# Interface swaps in a minibinder against actin-related protein 2/3 complex subunit 5

The target was actin-related protein 2/3 complex subunit 5 from Basidiomycota.

Target sequence: MSEYAFRKIDIDALDEDVLLPSDLFDPDPRGPDGALADAKRKSTDVRNLVSKGDIAGALNSILTDPPYGDGVDEAKKLTTSALLLILNSTRAAEIPGILKGLGPDQQDHLMAYLYKGMAALGHGQDVSGSVLLTWHEKLTEVAGVGCIVRVMTDRRIL

Starting binder sequence: ESSKEKIARRAQELAKSVIKESKNFKDFFNKMKEYAKDLDKEDREFFLDLASNLYRFYASERRKQ

Computed backbone of the complex, before any changes:
């Protein structure tokens, strides 16, 4: 059972405007099998790229078409695990340059993963809050608060 | 800078200072609600949702000053 993602305080639950599960999901255009196959390939690629020190390449791969939506939980787990490995494997000095190399959609996906990671602290995660905070601060500086606004108003769940 | 971008920047600034004065999440959230008191419903919901997430990022800084 998945708890809510990082968008936690449901003030609307006190009103007639109740969010339904279907309001939170769009179908993945790749289909469930395509999303899983893509996540498996990217997970392998990320581990190889990180082992070679290619953090920018690893992020570029994992942040392209990440698995949103219903019915793709294994793809989500693989992608989140690979993303956290990258965050743990990156020297702080390299972060700003790597972030500037990401496209705007990739920056938004990364911000969503940072909030997801923060919500999952204490549930067997392999990343510390301080690593997530560092990435959040650097990404906010590079991408601006508009990135946060877009992520916070996006109804999709990674 | 849009209206929601101004709210996000304000929430970040306030969360950093409010968390230093807060004993726990409930105390933090009640203080943040007071700052959102005069916002309309949509902006208040956005502000408070963001504040809850920011608490998780900044909670470790309560110990450090």
């Amino acid at each position: 059972m998945s708890e809510y993602a990082f968008r936690k305080i449901d003030i609307d639950a006190l009103d007639e405007d109740v969010l339904l599960p279907s309001d939170l999901f769009d179908p993945d255009p790749r289909g469930p099998d395509g999303a899983l196959a893509d996540a498996k390939r990217k997970s392998t690629d990320v581990r190889n790229l990180v082992s070679k020190g290619d953090i920018a390449g690893a992020l570029n791969s994992i942040l392209t078409d990440p698995p949103y939506g219903d019915g793709v939980d294994e793809a989500k787990k693989l992608t989140t695990s690979a993303l956290l490995l990258i965050l743990n494997s990156t020297r702080a000095a390299e972060i700003p340059g790597i972030l500037k190399g990401l496209g705007p959609d990739q920056q938004d996906h990364l911000m969503a993963y940072l909030y997801k990671g923060m919500a999952a602290l204490g549930h067997g995660q392999d990343v510390s809050g301080s690593v997530l905070l560092t990435w959040h601060e650097k990404l906010t500086e590079v991408a601006g608060v508009g990135c946060i606004v877009r992520v916070m108003t996006d109804r999709r769940i990674l | 800078e849009s209206s929601k971008e101004k709210i996000a920047r304000r929430a970040q600034e306030l969360a950093k200072s409010v968390i230093k004065e807060s004993k726990n999440f409930k105390d933090f959230f009640n203080k943040m609600k007071e700052y959102a008191k005069d916002l309309d419903k949509e902006d208040r919901e956005f502000f408070l949702d963001l504040a809850s997430n920011l608490y998780r990022f900044y909670a470790s800084e309560r110990r450090k000053q």

All structures were computed, and all binding outcomes were predicted from them rather than measured.

## Trial 1: E5K, F46Q, F57M and E61H

Combining E5K in helix 1 with F46Q, F57M and E61H in helix 3 made predicted affinity fall sharply, so the starting design remained the incumbent. The variant could not be placed reliably on the target. Originally, binder Phe57 lay against target Leu114, Tyr115, Met118, Leu132, Leu133 and His136, while binder Phe46 covered target Val149, Met152 and Thr153. Binder Glu5 met target Val145 and Gly146, and binder Glu61 grazed target Leu133. Removing two aromatic rings from largely hydrophobic patches was a likely cause, although no swap was isolated.

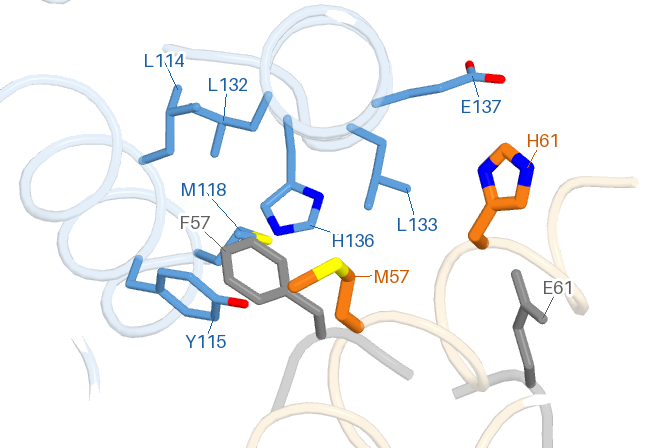
F57M and E61H are shown with target residues including Tyr115, Met118, Leu133 and His136, with old side chains in gray, new ones in orange and target residues in blue. Only one of the repeated predictions is pictured each time, with dashes for its possible hydrogen bonds; the text goes by what most predictions agree on, which may be fewer bonds.

## Trial 2: S60V

With S60V in helix 3, the modelled interface improved, and the variant became the incumbent. Binder Ser60 had made no lasting contact, whereas valine rested against target Gly129 and Ser130. Such small residues leave a helix surface exposed, and the branched, nonpolar valine probably covered it better than serine could.

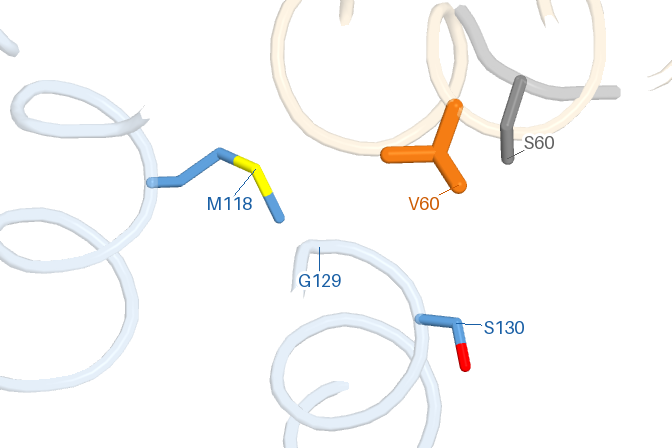
S60V is shown with target Met118, Gly129 and Ser130.

## Trial 3: Q12M

The helix 1 swap Q12M raised predicted affinity and was kept. Binder Gln12 had only brushed target His136, Thr140, Val145 and Ile148, while methionine settled onto Ile148. A flexible, nonpolar chain plausibly suited that isoleucine better than an amide did. The gain came although binder Tyr58 lost its contact with target Leu133.

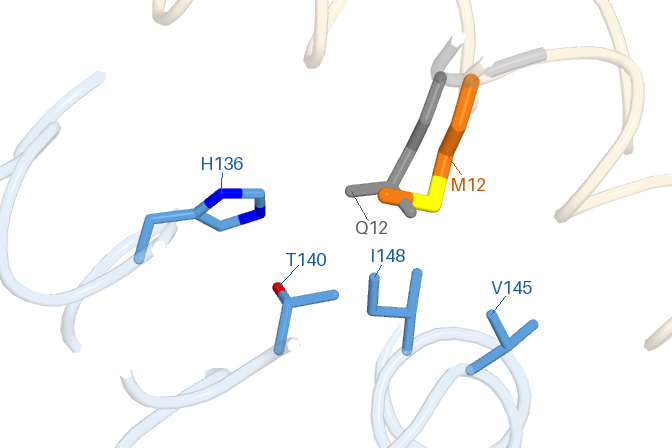
Q12M is shown with target His136, Thr140, Val145 and Ile148.

## Trial 4: F57Y and V60N

When F57Y and V60N were introduced into helix 3, the modelled interface deteriorated severely, and neither was kept. The binder shifted on the target. Its Tyr57 retained target Met118, Leu132, Leu133 and His136 but lost Leu114 and Tyr115, and its Asn60 met target Leu121 instead of Gly129 and Ser130. Binder Leu50 also left target Ile148. Both swaps added polar groups, which are costly to bury without hydrogen-bond partners, so either could have displaced the binder.

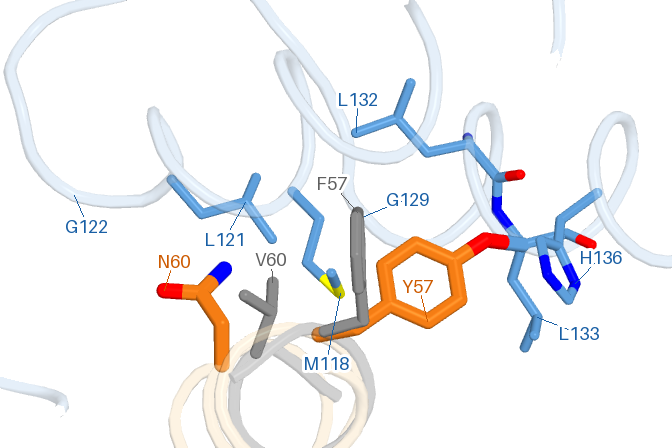
F57Y and V60N are shown with target residues including Met118, Leu121, Gly129 and Leu133, with the old binder laid onto the new pose.

## Trial 5: E13K and K64N

E13K in helix 1 was paired with K64N in helix 3, and predicted affinity rose, giving a new incumbent. Binder position 13 had no stable contact with either side chain. Binder Lys64 had formed a hydrogen bond to target Ser130, which asparagine only skimmed, while binder Val60 gained contact with target Met118. That added packing may have helped, but the contacts did not clearly explain the gain.

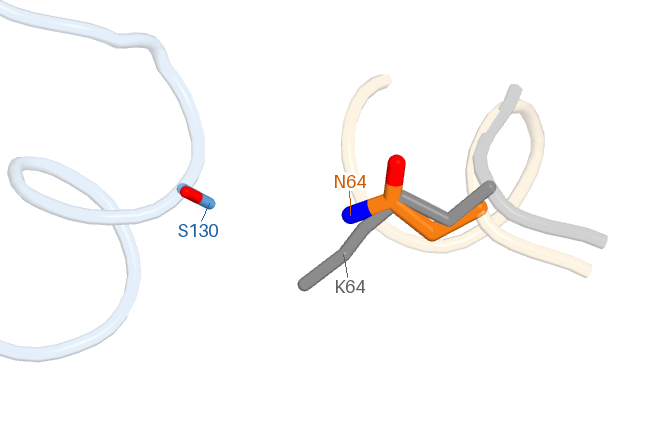
K64N is shown beside target Ser130.

## Trial 6: K6R

After K6R in helix 1, predicted affinity was essentially unchanged, and the incumbent stayed. Neither side chain engaged the target steadily, and the swap preserved the positive charge, consistent with its lack of effect.

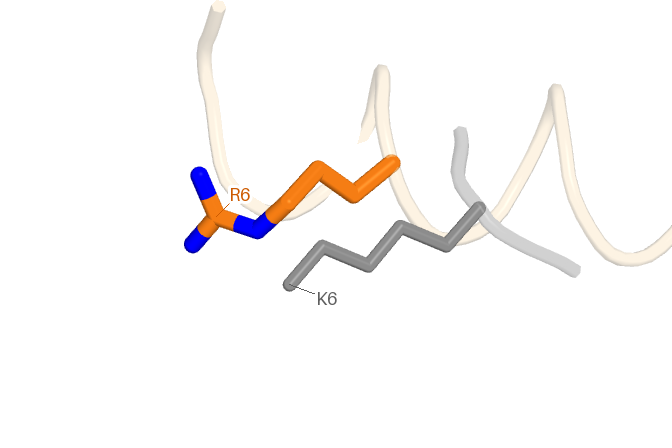
K6R is shown with no target residue near enough to draw.

## Trial 7: N53T

The helix 3 swap N53T lowered predicted affinity and was discarded. Threonine lay against target Tyr115, as asparagine had, but binder Val60 lost contact with target Met118. Threonine branches close to the backbone and may have altered how the helix sat on the target.

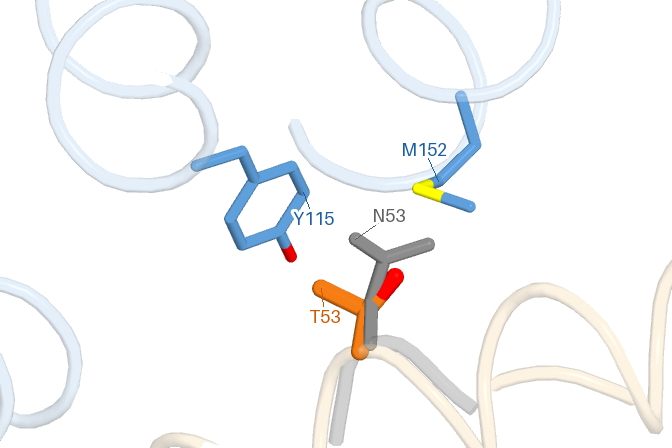
N53T is shown with target Tyr115 and Met152.

## Trial 8: A8M and F57G

A8M in helix 1 and F57G in helix 3 together caused a large fall in predicted affinity, leaving the incumbent in place. No dependable binding arrangement emerged. Binder Ala8 had lightly touched target Val145 and Val149, where methionine might have been too long. Glycine at binder position 57 removed the entire ring from the patch around target Met118 and Leu133, and it also tends to destabilize helices. That loss seemed the likelier cause, though the effects were not separated.

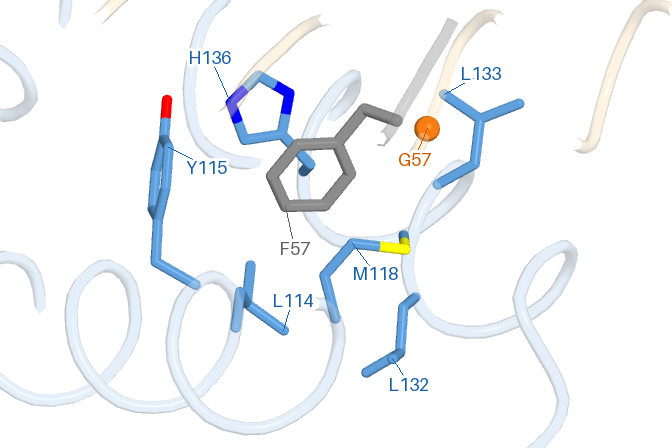
F57G is shown with target residues including Tyr115, Met118, Leu133 and His136, with the variant laid onto the earlier pose.

## Trial 9: A8V and K41R

With A8V in helix 1 and K41R in helix 3, the modelled interface improved, and both were carried forward. Where alanine had made only glancing contact, binder Val8 fitted against target Val145 and Ile148, although binder Leu50 lost its contact with the latter. Binder position 41 had no regular partner before or after. Better hydrophobic filling by valine was therefore the more plausible explanation, but it was not tested alone.

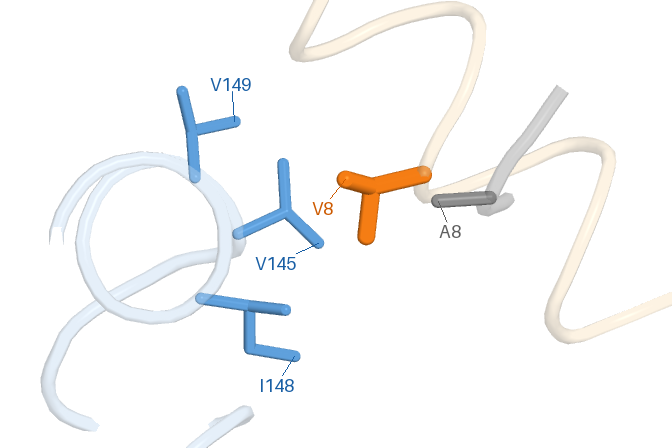
A8V is shown with target Val145, Ile148 and Val149.

## Trial 10: K26R

The helix 2 swap K26R left predicted affinity about level and was not adopted. As in trial 6, one positive side chain replaced another at a position with no sustained target contact.

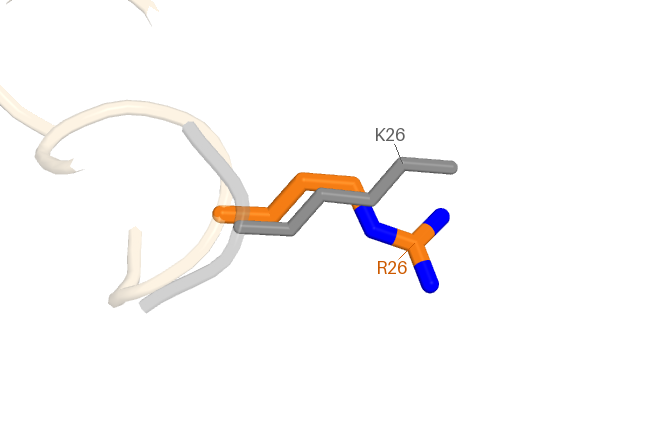
K26R is shown with no target residue within drawing range.

## Trial 11: A15S and N53T

When A15S in helix 1 accompanied N53T in helix 3, the modelled interface deteriorated, and the incumbent was retained. Binder position 15 made no stable contact in either form, and position 53 kept its contact with target Tyr115. Binder Arg56 even gained a hydrogen bond to the backbone of target Met118, so the contacts did not explain the decline. Together with trial 7, the result suggested that threonine suited position 53 poorly.

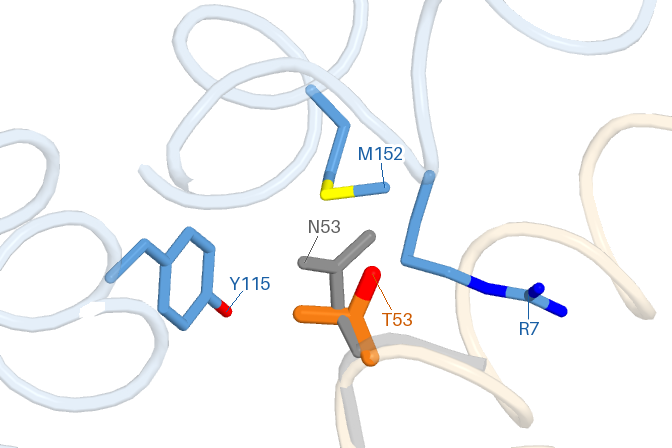
N53T is shown with target Arg7, Tyr115 and Met152.

## Trial 12: D49N and R62L

Two helix 3 swaps, D49N and R62L, raised predicted affinity and entered the incumbent. Binder Asp49 had rested on target Met152, which asparagine only grazed, and binder position 62 had no steady contact either way. Elsewhere, binder Asn64 gained a hydrogen bond to target Ser130, while binder Tyr58 lost a contact with target Leu133 that had returned since trial 3. The new bond, or the removal of a charge beside methionine, may have contributed.

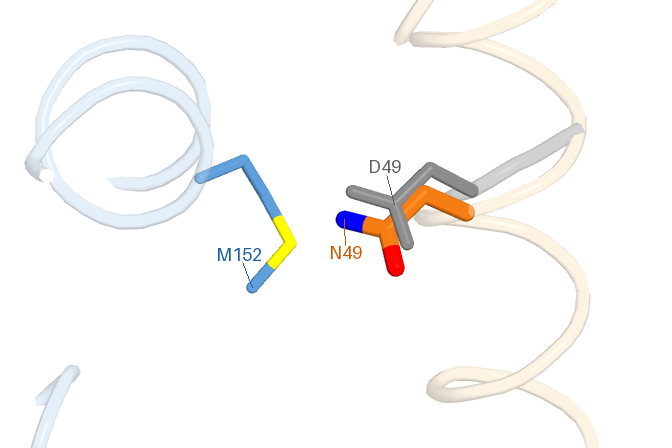
D49N is shown beside target Met152.

## Trial 13: V8M, N53I, R56D and V60T

V8M in helix 1 was combined with N53I, R56D and V60T in helix 3, and predicted affinity fell steeply. All were dropped, and the variant had no well-defined position on the target. In the incumbent, binder Val8 contacted target Val145 and Ile148, and binder Asn53 met target Tyr115. Binder Arg56 lay along target Met118 and Ala119, and binder Val60 covered target Gly129. A short, charged aspartate beside nonpolar residues could have been costly, as could crowding at position 8, but no single cause was established.

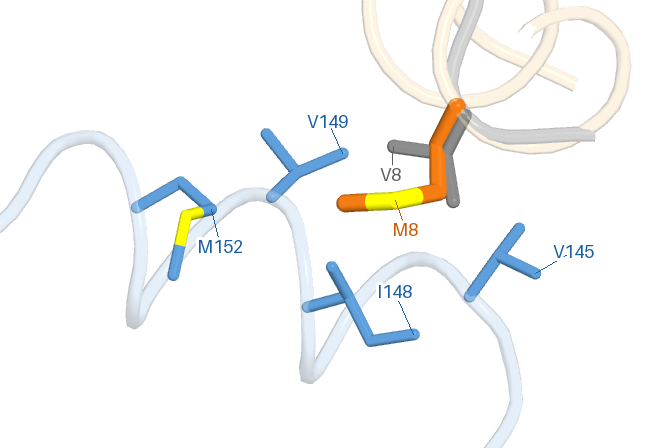
V8M is shown with target Val145, Ile148, Val149 and Met152, with the variant laid onto the earlier pose.

## Trial 14: E21I, F29M, R56P and E61W

E21I in helix 1 and F29M in helix 2 were combined with R56P and E61W in helix 3, and the modelled interface improved. All were kept. Binder positions 21 and 29 had no persistent contacts before or after. Binder Pro56 retained target Met118 but lost Ala119, and was tolerated despite proline's tendency to disrupt helices.

Binder Glu61 had contacted target Leu133 while lying near the negative charge of target Glu137. Tryptophan preserved the contact and removed that repulsion. Binder Asn53 and Val60 also regained target Met152 and Met118, respectively. Charge relief and closer packing were plausible contributors, although the credit belonged to the whole set.

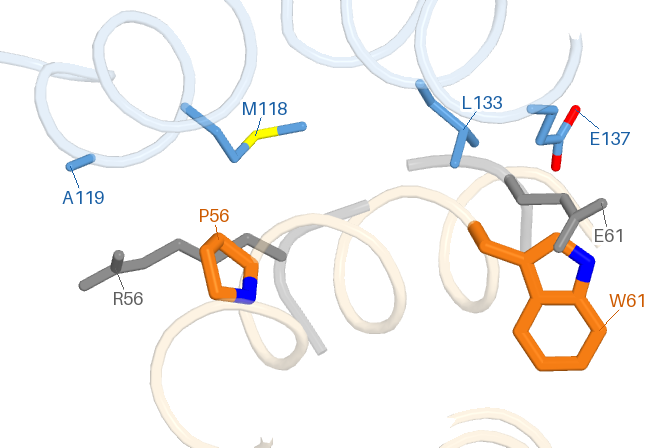
R56P and E61W are shown with target Met118, Ala119, Leu133 and Glu137.

## Trial 15: E1S and K4F

With E1S in the N-terminal loop and K4F in helix 1, predicted affinity held roughly steady, and neither was adopted. Binder position 1 exchanged a faint contact with target Val145 for one with Val149. Binder Phe4 met target Val149 and Thr153 just as lysine had, suggesting that the hydrocarbon portion of lysine already served this site adequately.

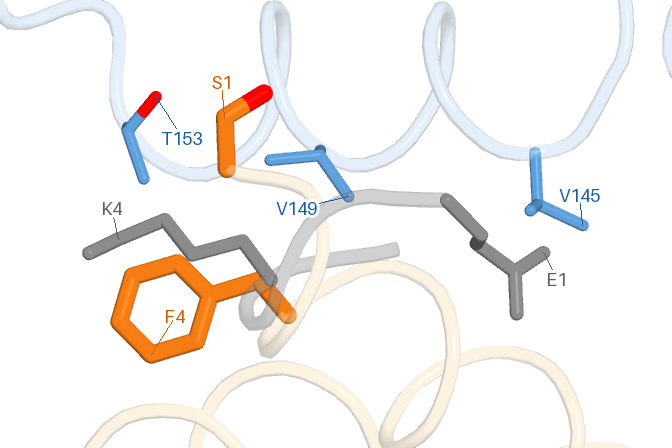
K4F and E1S are shown with target Val145, Val149 and Thr153.

## Trial 16: E5D, R9S, M12I and F57H

After E5D, R9S and M12I in helix 1 and F57H in helix 3, the modelled interface deteriorated greatly, and the incumbent stood. No reliable complex was obtained. Binder Glu5 had contacted target Val145 and Gly146, while binder Arg9 and Met12 had reached target Val145 and Ile148, respectively. Shorter side chains may have fallen short of this surface, and histidine brought a smaller, more polar ring to the hydrophobic patch around target Met118. Their separate effects remained unknown.

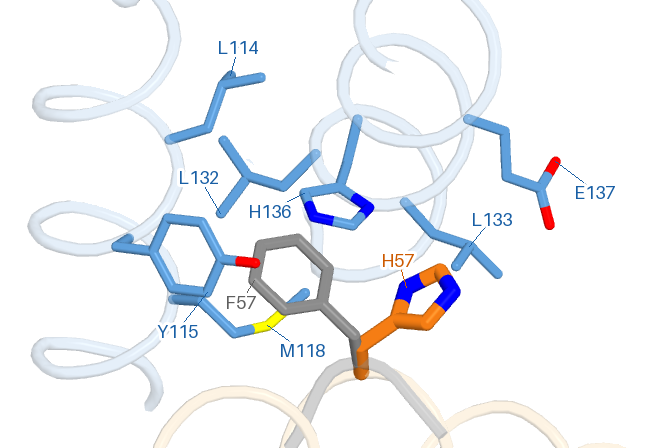
F57H is shown with target residues including Tyr115, Met118, Leu133 and His136, with the variant laid onto the earlier pose.

## The resulting design

The incumbent from trial 14 was the best overall, with far higher predicted affinity than the start and a confidently modelled interface. It carried A8V, Q12M, E13K, E21I, F29M, K41R, D49N, R56P, S60V, E61W, R62L and K64N.

Final binder sequence: ESSKEKIVRRAMKLAKSVIKISKNFKDFMNKMKEYAKDLDREDREFFLNLASNLYPFYAVWLRNQ

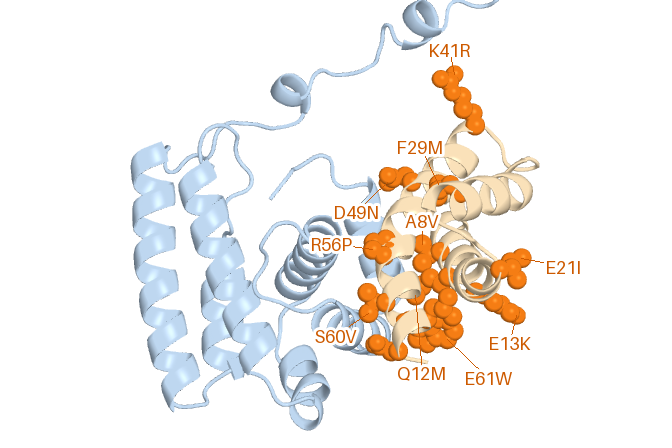
The whole final complex is shown with the target in pale blue, the binder in pale orange and side chains that differ from the start as orange spheres.

## What the predictions favored

The predictions favored nonpolar coverage of two target patches. At the first, binder Phe57 contacted target Leu114, Tyr115, Met118, Leu132, Leu133 and His136. Every variant that replaced it fared far worse, though each carried other swaps too. Nearby, the preferred binder had a compact, nonpolar Val60 over target Met118, Gly129 and Leu133, and an uncharged Trp61 on target Leu133. Binder Pro56 touched target Met118, binder Asn53 spanned target Tyr115 and Met152, and binder Asn64 formed a hydrogen bond to target Ser130.

At the second patch, the favored binder placed hydrophobic Val8 and Met12 around target Val145 and Ile148, with its aromatic Phe46 and aliphatic Leu50 around target Met152. The long side chains of binder Lys4, Glu5 and Arg9 completed this surface.

The predictions argued against threonine at binder position 53 and, from combined swaps only, against replacing Phe57, a polar residue at 60, methionine at 8 and negative charge at 56 or 61. Exchanging lysine for arginine away from the interface offered no predicted benefit on its own.